# Mutating a minibinder against a fungal terpenoid synthase

The starting design was a 69-residue minibinder with three helices, modelled against a terpenoid synthase from leotiomyceta. All structures and binding changes here are a computational model's predictions, not experimental observations.

Target sequence: MTTVCKPDLSPLEIRASIGDFLERCGLFLQVCPKHTEFAAECIAESDARGYLIPQNGVFKNFIPAGVAMARNAYAHQPHEVQMFISLYTAFLVYLDDMFENDMDAVRQFNHKFISRKPQKLELLDHFAELLHEMPALFGSVVANIMTTSTLNLVTALSIEHEVGGVILEPSAHRFPTFSRVMSGASETYALFMFPSDEPLRHILQALPDCMTFINNGK

Starting design: FFFFFDLSDEEAVDFIEEFKELLPKIRGYLSIKSLKAILRAFKGMVSKEIVKEAFDEGLEILDEEEKEQ

Predicted starting complex, target first:
């Protein structure tokens, strides 16, 4: 048994990997009628957008993580924003899963996103389409920050892969913090917090402290 | 996974202290609605009950300030 009281990785042969992930993150999960209905809506929306076709693998397994994030932290936001947060979060978990399965797709994402070229995988084209929805939901300045934050996260996955299994130089004291900050998407999750009627100038001035707090919680 | 917090007891104390330093910095210019939104989000991101209770305490303070207005 490991040093934690939860099951030993719930013998990873159990296919409910999203539930295990949420438990490891310490998220207290109680199924309630509101979360059950929202979860069904997220599944239906994902299906309507083409995320759930057989070629897109196991994307459905990541939807519960998106539902939990949106409902636990962002229930105060309009439904369309909660849906966006849910789908966005499910894609971030999918990207983390891809770390072991197709790093070439991850390495190519940012360039292809910027140049508007087809992604290596159809599900990544859907992710790019989702990111393009940000300006309509959040306005252009906030959307630019969120997009930059997301592209940094994708880059951070490539950086982590390059240094994985390598003993880092002891004198490179700042690298671990640099890596955590780049991979955090903390600007995006901080910006999700604000109601639409807070003036943009206040949001921008509060952002550094909010994102630093999120990064330090890791 | 980078946006969920699984904190040790020592980390939870440090996290609460950082939160107490954050709130005064932003309450001077953010609306009470926004401050409550931030606290609700942070509460939803943590699992440890003592940390959730700290955020609930902050929410109660803000609720009382809102009533006084």
């Amino acid at each position: 048994m490991t040093t934690v009281c939860k099951p030993d990785l719930s013998p990873l042969e159990i296919r409910a990997s999203i539930g295990d992930f949420l438990e490891r993150c310490g998220l207290f999960l109680q199924v309630c009628p509101k979360h059950t209905e929202f979860a069904a809506e997220c599944i239906a929306e994902s299906d309507a957008r083409g995320y759930l076709i057989p070629q897109n693998g196991v994307f459905k397994n990541f939807i519960p993580a998106g539902v939990a994030m949106a409902r636990n932290a962002y229930a105060h936001q309009p439904h369309e924003v909660q849906m966006f947060i849910s789908l966005y979060t499910a894609f971030l978990v999918y990207l983390d899963d891809m770390f072991e399965n197709d790093m070439d797709a991850v390495r190519q994402f940012n360039h292809k996103f910027i140049s508007r070229k087809p992604q290596k995988l159809e599900l990544l084209d859907h992710f790019a389409e989702l990111l393009h929805e940000m300006p309509a939901l959040f306005g252009s300045v906030v959307a630019n920050i969120m997009t930059t934050s997301t592209l940094n996260l994708v880059t951070a996955l490539s950086i982590e892969h390059e240094v994985g299994g390598v003993i880092l130089e002891p004198s490179a004291h700042r690298f671990p913090t640099f890596s955590r900050v780049m991979s955090g998407a903390s600007e995006t999750y901080a910006l999700f917090m604000f109601p639409s009627d807070e003036p943009l100038r206040h949001i921008l001035q509060a952002l550094p402290d909010c994102m630093t707090f999120i990064n330090n919680g890791k | 996974f980078f946006f969920f917090f699984d904190l040790s007891d020592e980390e939870a104390v440090d996290f609460i202290e950082e939160f107490k330093e954050l709130l005064p910095k932003i309450r001077g210019y953010l609306s009470i609605k926004s401050l409550k939104a931030i606290l609700r989000a942070f509460k939803g991101m943590v699992s440890k009950e003592i940390v959730k209770e700290a955020f609930d305490e902050g929410l109660e303070i803000l609720d009382e300030e809102e009533k006084e207005q």

The binder's first helix lay along the target helix bearing Ala206, Asp209 and Phe213. The following loop set Tyr29 and Leu30 beside target His202, and the second helix crossed target Met193, Pro195 and Ala73. A phenylalanine-rich N-terminal tail made further contacts.

Each trial mutated the reference, meaning the best binder so far, and its mutations were carried forward only if it ranked higher.

## Trial 1: p.Leu30Asn + p.Lys33Arg

Leu30 had packed against target Phe194, Glu198, His202 and Ala206, while Lys33 formed a salt bridge with target Asp197. The calculation strongly disfavored the pair. Arg33 preserved the bridge, but Asn30 reached only target His202, and neighboring Tyr29 lost hydrogen bonds. A polar amide probably suited this partly hydrophobic site poorly.

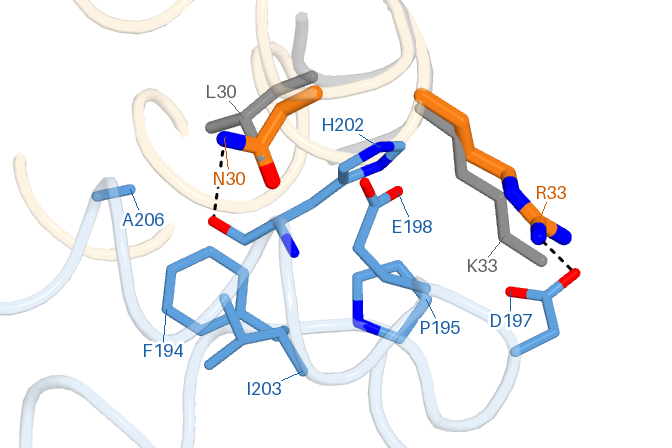
p.Leu30Asn + p.Lys33Arg near target Phe194, Asp197 and His202, with old side chains gray, new ones orange and target residues blue. Only one of the repeated predictions is pictured each time, with dashes for its possible hydrogen bonds; only those that persist from model to model count as bonds in the text.

## Trial 2: p.Phe1Ile + p.Phe5Leu

In the tail, Phe1 had rested on target Phe21 and Cys25, and Phe5 on target Gly217 and Lys218. Predicted affinity was lower. The pose shifted, with Ile1 grazing target Phe28 and Leu5 moving to target Arg24. The flat rings may have held the tail better.

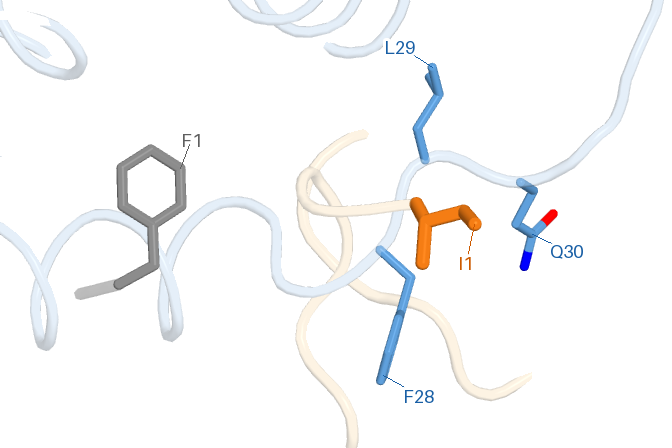
p.Phe1Ile near target Phe28 and Leu29, with the old binder laid onto the new pose.

## Trial 3: p.Glu18Asp + p.Arg40Lys + p.Ala41Thr

Glu18 had contacted target Phe213. In the second helix, Arg40 skimmed target Asn72 and Ala73, and Ala41 lay against target Ala73 and Met193. This variant came out ahead in the prediction and became the reference. Asp18 kept its contact, Lys40 met target His76, and Thr41 hydrogen-bonded to the target's Ala73 backbone while packing against Tyr74 and Met193. Threonine's hydroxyl and methyl plausibly suit that mixed surface, though its contribution was not isolated.

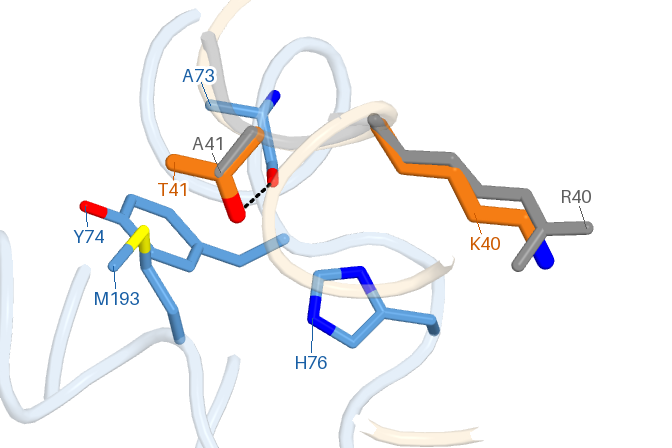
p.Ala41Thr + p.Arg40Lys beside target Ala73, Tyr74, His76 and Met193.

## Trial 4: p.Tyr29Gly + p.Lys33Ser + p.Ala37Ser

Tyr29 had packed and hydrogen-bonded along target His202, Gln205 and Ala206; Lys33 paired with target Asp197, and Ala37 touched target His76. The predicted effect was negative. The binder moved, and Ser37 found hydrogen bonds to target His76, Gln77 and Met193. These apparently could not repay the lost ring and salt bridge.

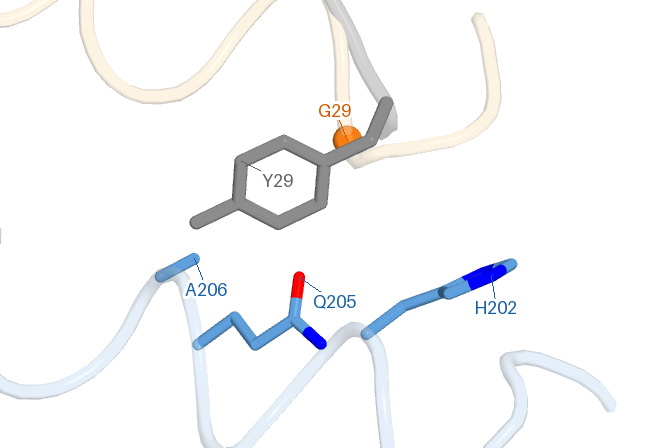
p.Tyr29Gly beside target His202, Gln205 and Ala206.

## Trial 5: p.Leu22Lys + p.Ala37Gly

Leu22, in the first helix, had nestled against target Asp209, Cys210 and Phe213, and Ala37 against target His76. The design ranked lower, in a shifted pose. Lys22 retained only target Phe213, forming no salt bridge with nearby Asp209, and Gly37 made little contact. Both mutations likely cost hydrophobic packing.

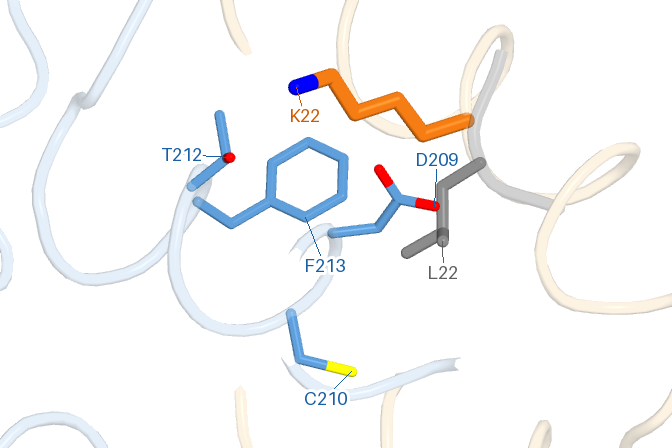
p.Leu22Lys beside target Asp209, Cys210 and Phe213.

## Trial 6: p.Ser8Pro + p.Leu22Val

Ser8 had no lasting target contact, whereas Leu22 spanned target Asp209, Cys210 and Phe213. The calculation disfavored this variant. The pose changed, Pro8 remained off the interface, and Val22 reached only target Asp209. Valine is hydrophobic but was probably too short.

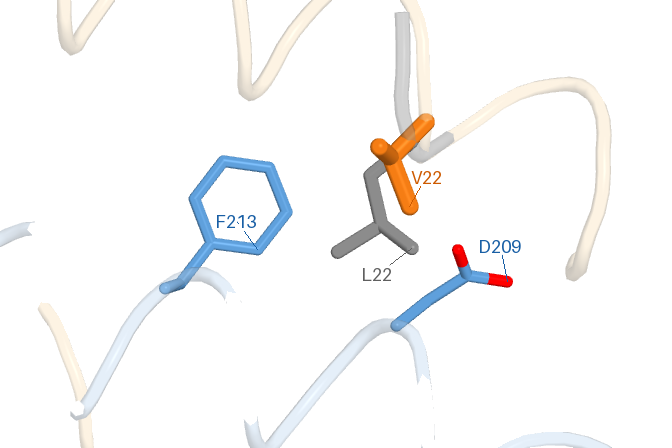
p.Leu22Val near target Asp209 and Phe213, with the old binder laid onto the new pose.

## Trial 7: p.Phe4Asp + p.Leu22Met + p.Ile38Gly

Phe4 had brushed target Arg24, Leu22 occupied its site by target Cys210, and Ile38 covered target Met193 and Phe194. Predicted affinity was much lower. Asp4 made no steady contact, Met22 missed target Cys210, and Gly38 scarcely reached target Met193. Glycine both removes packing and destabilizes helices, making it the likeliest of three suspects.

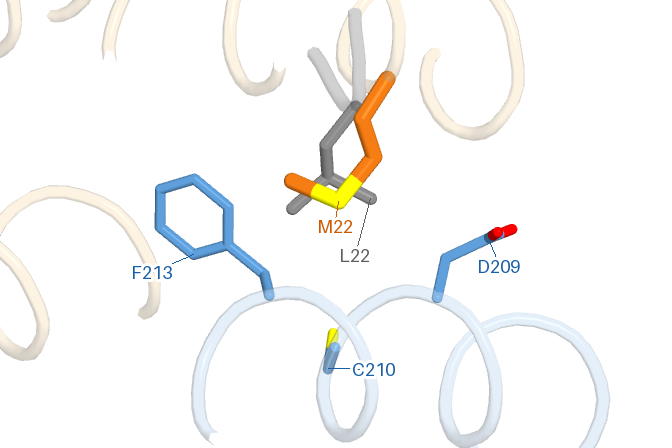
p.Leu22Met beside target Asp209, Cys210 and Phe213.

## Trial 8: p.Asp6Leu + p.Thr41Glu

Asp6 had lightly touched target Arg24, and Thr41 fitted among target Ala73, Tyr74 and Met193. The variant came out far behind in the prediction. No reliable pose emerged, so its contacts cannot be interpreted. A longer, charged glutamate may not fit where alanine and threonine did.

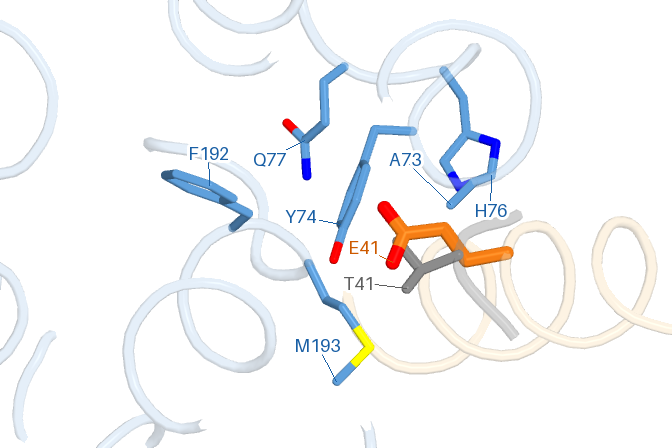
p.Thr41Glu near target Ala73, Tyr74 and Met193.

## Trial 9: p.Phe1Leu + p.Glu10Asn + p.Ser47Ile

Phe1 had been lying on target Phe21 and Leu92; Glu10 and Ser47 were off the interface. The predicted effect was negative. Positions 10 and 47 still made no steady contact, while the pose shifted and Leu1 settled on target Leu92 and Asp96. The tail gained other contacts, so the result has no clear structural explanation.

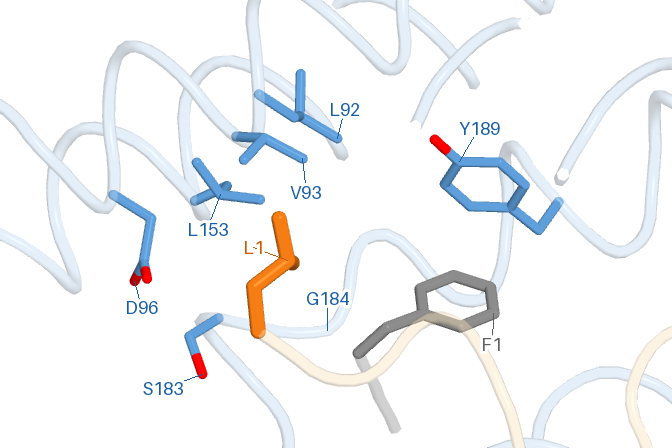
p.Phe1Leu near target Leu92, Val93 and Asp96.

## Trial 10: p.Phe4Ile + p.Ser47Leu

Phe4 had only grazed target Arg24, and Ser47 had no regular partner. The ranking was essentially unchanged, and the reference stayed. Neither new side chain engaged the target, suggesting that these positions contributed little in this design.

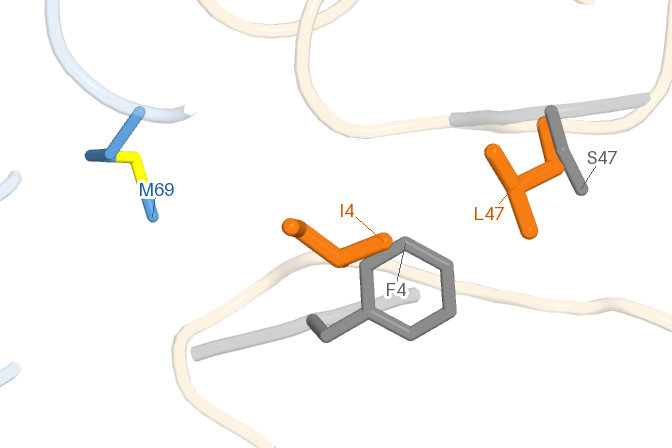
p.Phe4Ile + p.Ser47Leu with target Met69, the old binder laid onto the new pose.

## Trial 11: p.Lys48Asn + p.Val51Ala

Lys48, in the loop before the third helix, and Val51, within that helix, had no steady target contacts. The calculation favored the pair, which passed into the reference. Neither replacement engaged the target, although Phe2 gained target Ile214 and Phe15 gained target Gly217. The contacts offer no direct explanation; the effect may have run through the binder's own fold.

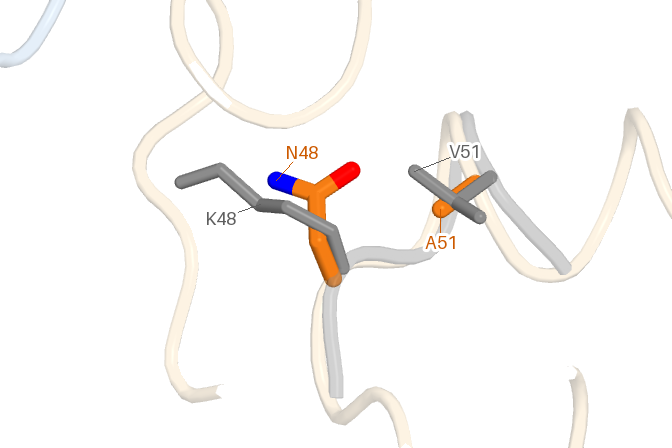
p.Lys48Asn + p.Val51Ala, with no target residue close enough to be drawn.

## Trial 12: p.Phe2Tyr + p.Phe15Leu

Phe2 had contacted target Gly184, Ile214 and Lys218, and Phe15 target Phe213 and Gly217. Predicted affinity stayed about level, so neither mutation was kept. Tyr2 moved to target Arg180, Leu15 held target Phe213, and Phe4 picked up target Phe213 and Ile214. The tail seemingly traded one arrangement for a comparable one.

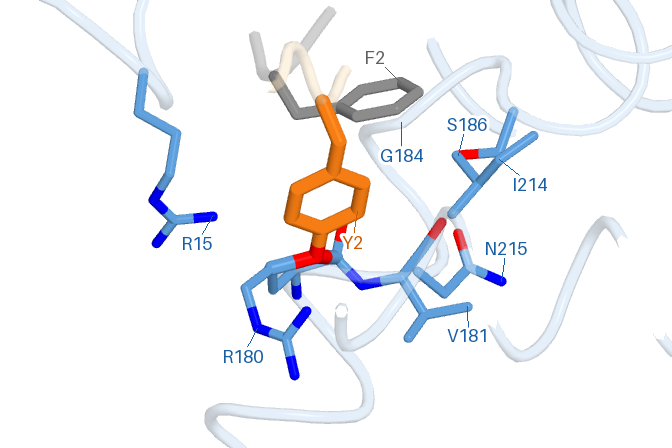
p.Phe2Tyr near target Arg180, Gly184 and Ile214.

## Trial 13: p.Tyr29Val + p.Leu30Thr

These loop neighbors had together covered target Phe194, Glu198, His202, Gln205 and Ala206. The mutant ranked far lower. Val29 still touched target Gln205 and Ala206 but lost every hydrogen bond, and Thr30 exchanged its packing for a hydrogen bond to target Glu198. Short, β-branched side chains probably could not fill this surface.

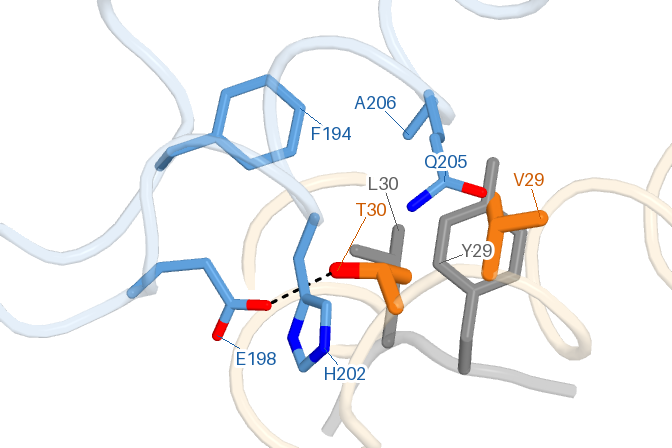
p.Tyr29Val + p.Leu30Thr beside target Phe194, Glu198, His202 and Ala206.

## Trial 14: p.Phe15His + p.Leu30Met + p.Lys40Leu

Phe15 had lain on target Phe213 and Gly217, Leu30 reached from target Phe194 to Ala206, and Lys40 skirted target His76. This combination came out behind in the prediction. His15 kept both partners and Leu40 packed against target His76, but Met30 lost target Ala206, as asparagine and threonine had. Leucine's shape may matter here, though the more polar His15 could share the blame.

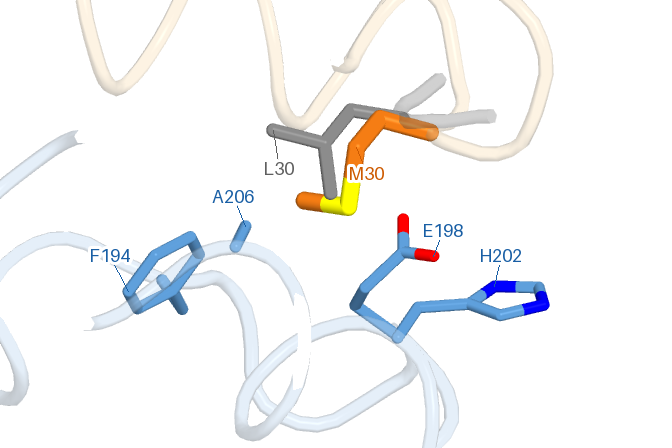
p.Leu30Met among target Phe194, Glu198, His202 and Ala206.

## Trial 15: p.Glu10Ile + p.Asp18Ser

Glu10 had been clear of the target, and Asp18 leaned on target Phe213. The predicted effect was neutral, leaving the reference in place. Ile10 found no partner and Ser18 kept the same contact, so position 18 apparently did not need a charge.

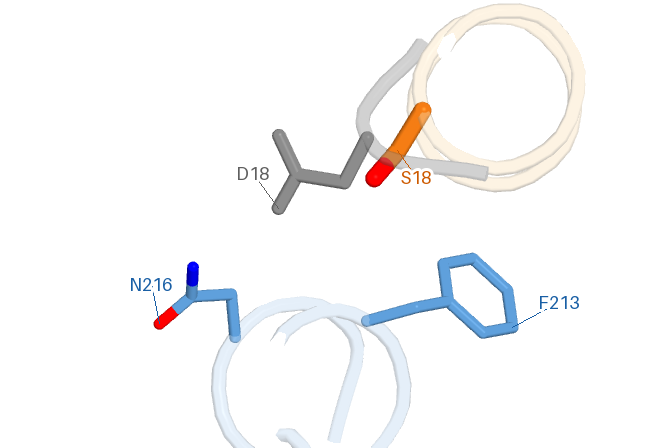
p.Asp18Ser near target Phe213 and Asn216.

## Trial 16: p.Phe5Tyr + p.Met45Val

Phe5 had rested on target Gly217, and Met45, late in the second helix, on target Tyr74. Predicted affinity was higher, and this became the reference. Tyr5 hydrogen-bonded to the target's Ile214 backbone, while Val45 only brushed target Met69 and Ala73. The added hydroxyl may have tethered the tail, although the two mutations were not tested separately.

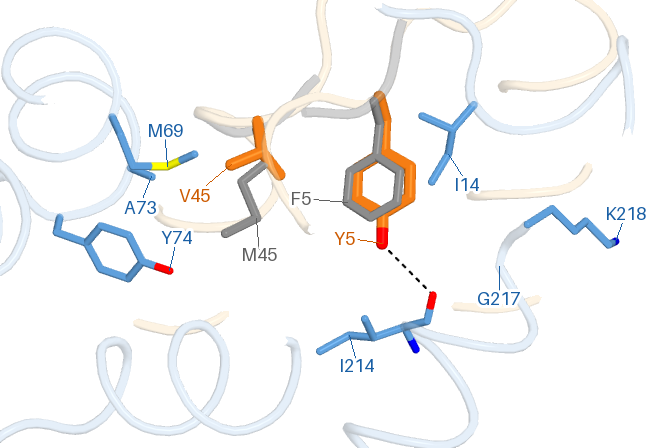
p.Phe5Tyr + p.Met45Val with target Ile214, Gly217, Met69 and Ala73.

## Trial 17: p.Lys33Ser + p.Thr41Ala

Lys33 had packed against target Pro195 and paired with Asp197, and Thr41 was bonded to the target's Ala73 backbone. The design ranked lower. Ser33 lost the salt bridge, and Ala41 lost both the hydrogen bond and target Tyr74. Either loss could account for the decline.

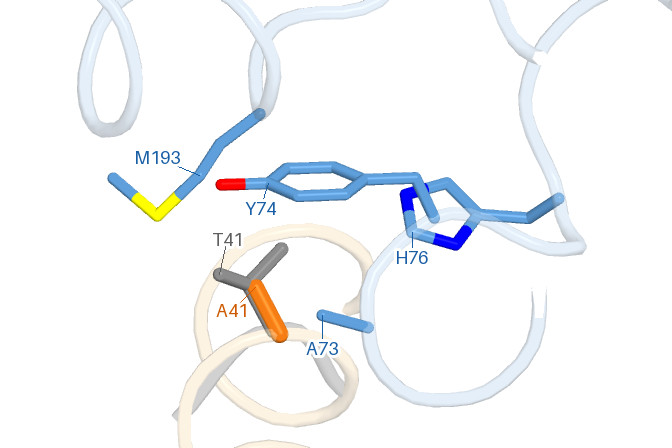
p.Thr41Ala beside target Ala73, Tyr74 and Met193.

## Trial 18: p.Phe1Leu + p.Leu22Lys

Phe1 had by now been just grazing target Gly184, while Leu22 still sat against target Asp209, Cys210 and Phe213. The calculation disfavored the pair by a wide margin. In a shifted pose, Leu1 reached target Ile18 and Asp96, and Lys22 lay on target Thr212 and Phe213. Like every replacement at position 22, it missed target Cys210, suggesting that leucine's fit mattered.

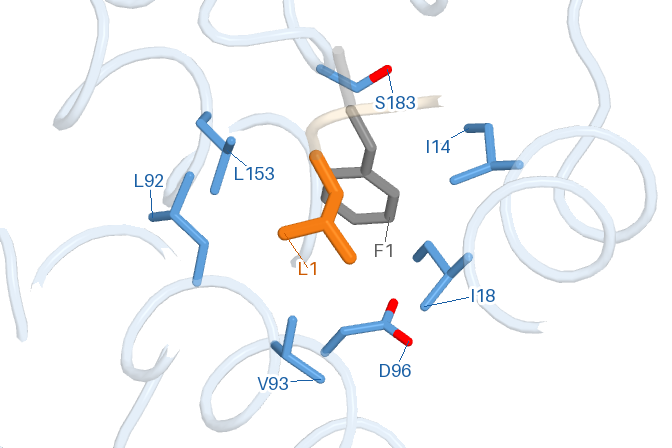
p.Phe1Leu near target Ile18, Leu92 and Asp96.

## The final design

The best design came from trial 16 and carried p.Phe5Tyr + p.Glu18Asp + p.Arg40Lys + p.Ala41Thr + p.Met45Val + p.Lys48Asn + p.Val51Ala. It ranked far higher than the start, with a confidently predicted interface.

Final sequence: FFFFYDLSDEEAVDFIEDFKELLPKIRGYLSIKSLKAILKTFKGVVSNEIAKEAFDEGLEILDEEEKEQ

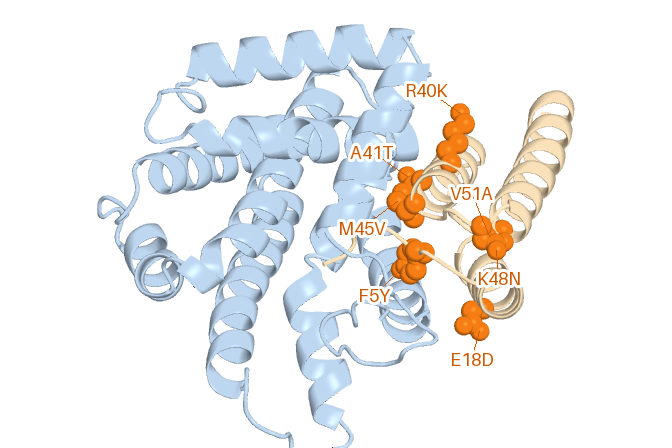
The final complex, with the target pale blue, the binder pale orange and side chains that differ from the start as orange spheres.

## What this target wants from a binder

The predictions favor a hydrophobic core ringed by polar contacts, with the caveat that mutations were always tested in groups. The core comprised binder Leu22 against target Cys210 and Phe213, Tyr29 along target His202 to Ala206, Leu30 between target Phe194 and Ala206, and Ile38 on target Met193 and Phe194. Binder Phe19, Ile26 and Phe42 added packing but were never varied.

Around this, the predictions favor a long, basic residue at binder position 33 for target Asp197, threonine at 41 for the target's Ala73 backbone, and tyrosine at 5 for its Ile214 backbone. Binder Ser31 and Ser34, also unvaried, supplied hydrogen bonds to target Glu198. Binder positions 4, 10, 18 and 47 appeared more tolerant.

The calculation argues against shrinking Tyr29 or Ile38, putting glutamate at 41, or replacing Leu22 or Leu30, where even methionine appeared only in lower-ranked designs. Aliphatic replacements of Phe1 also accompanied shifted poses and lower predicted affinity.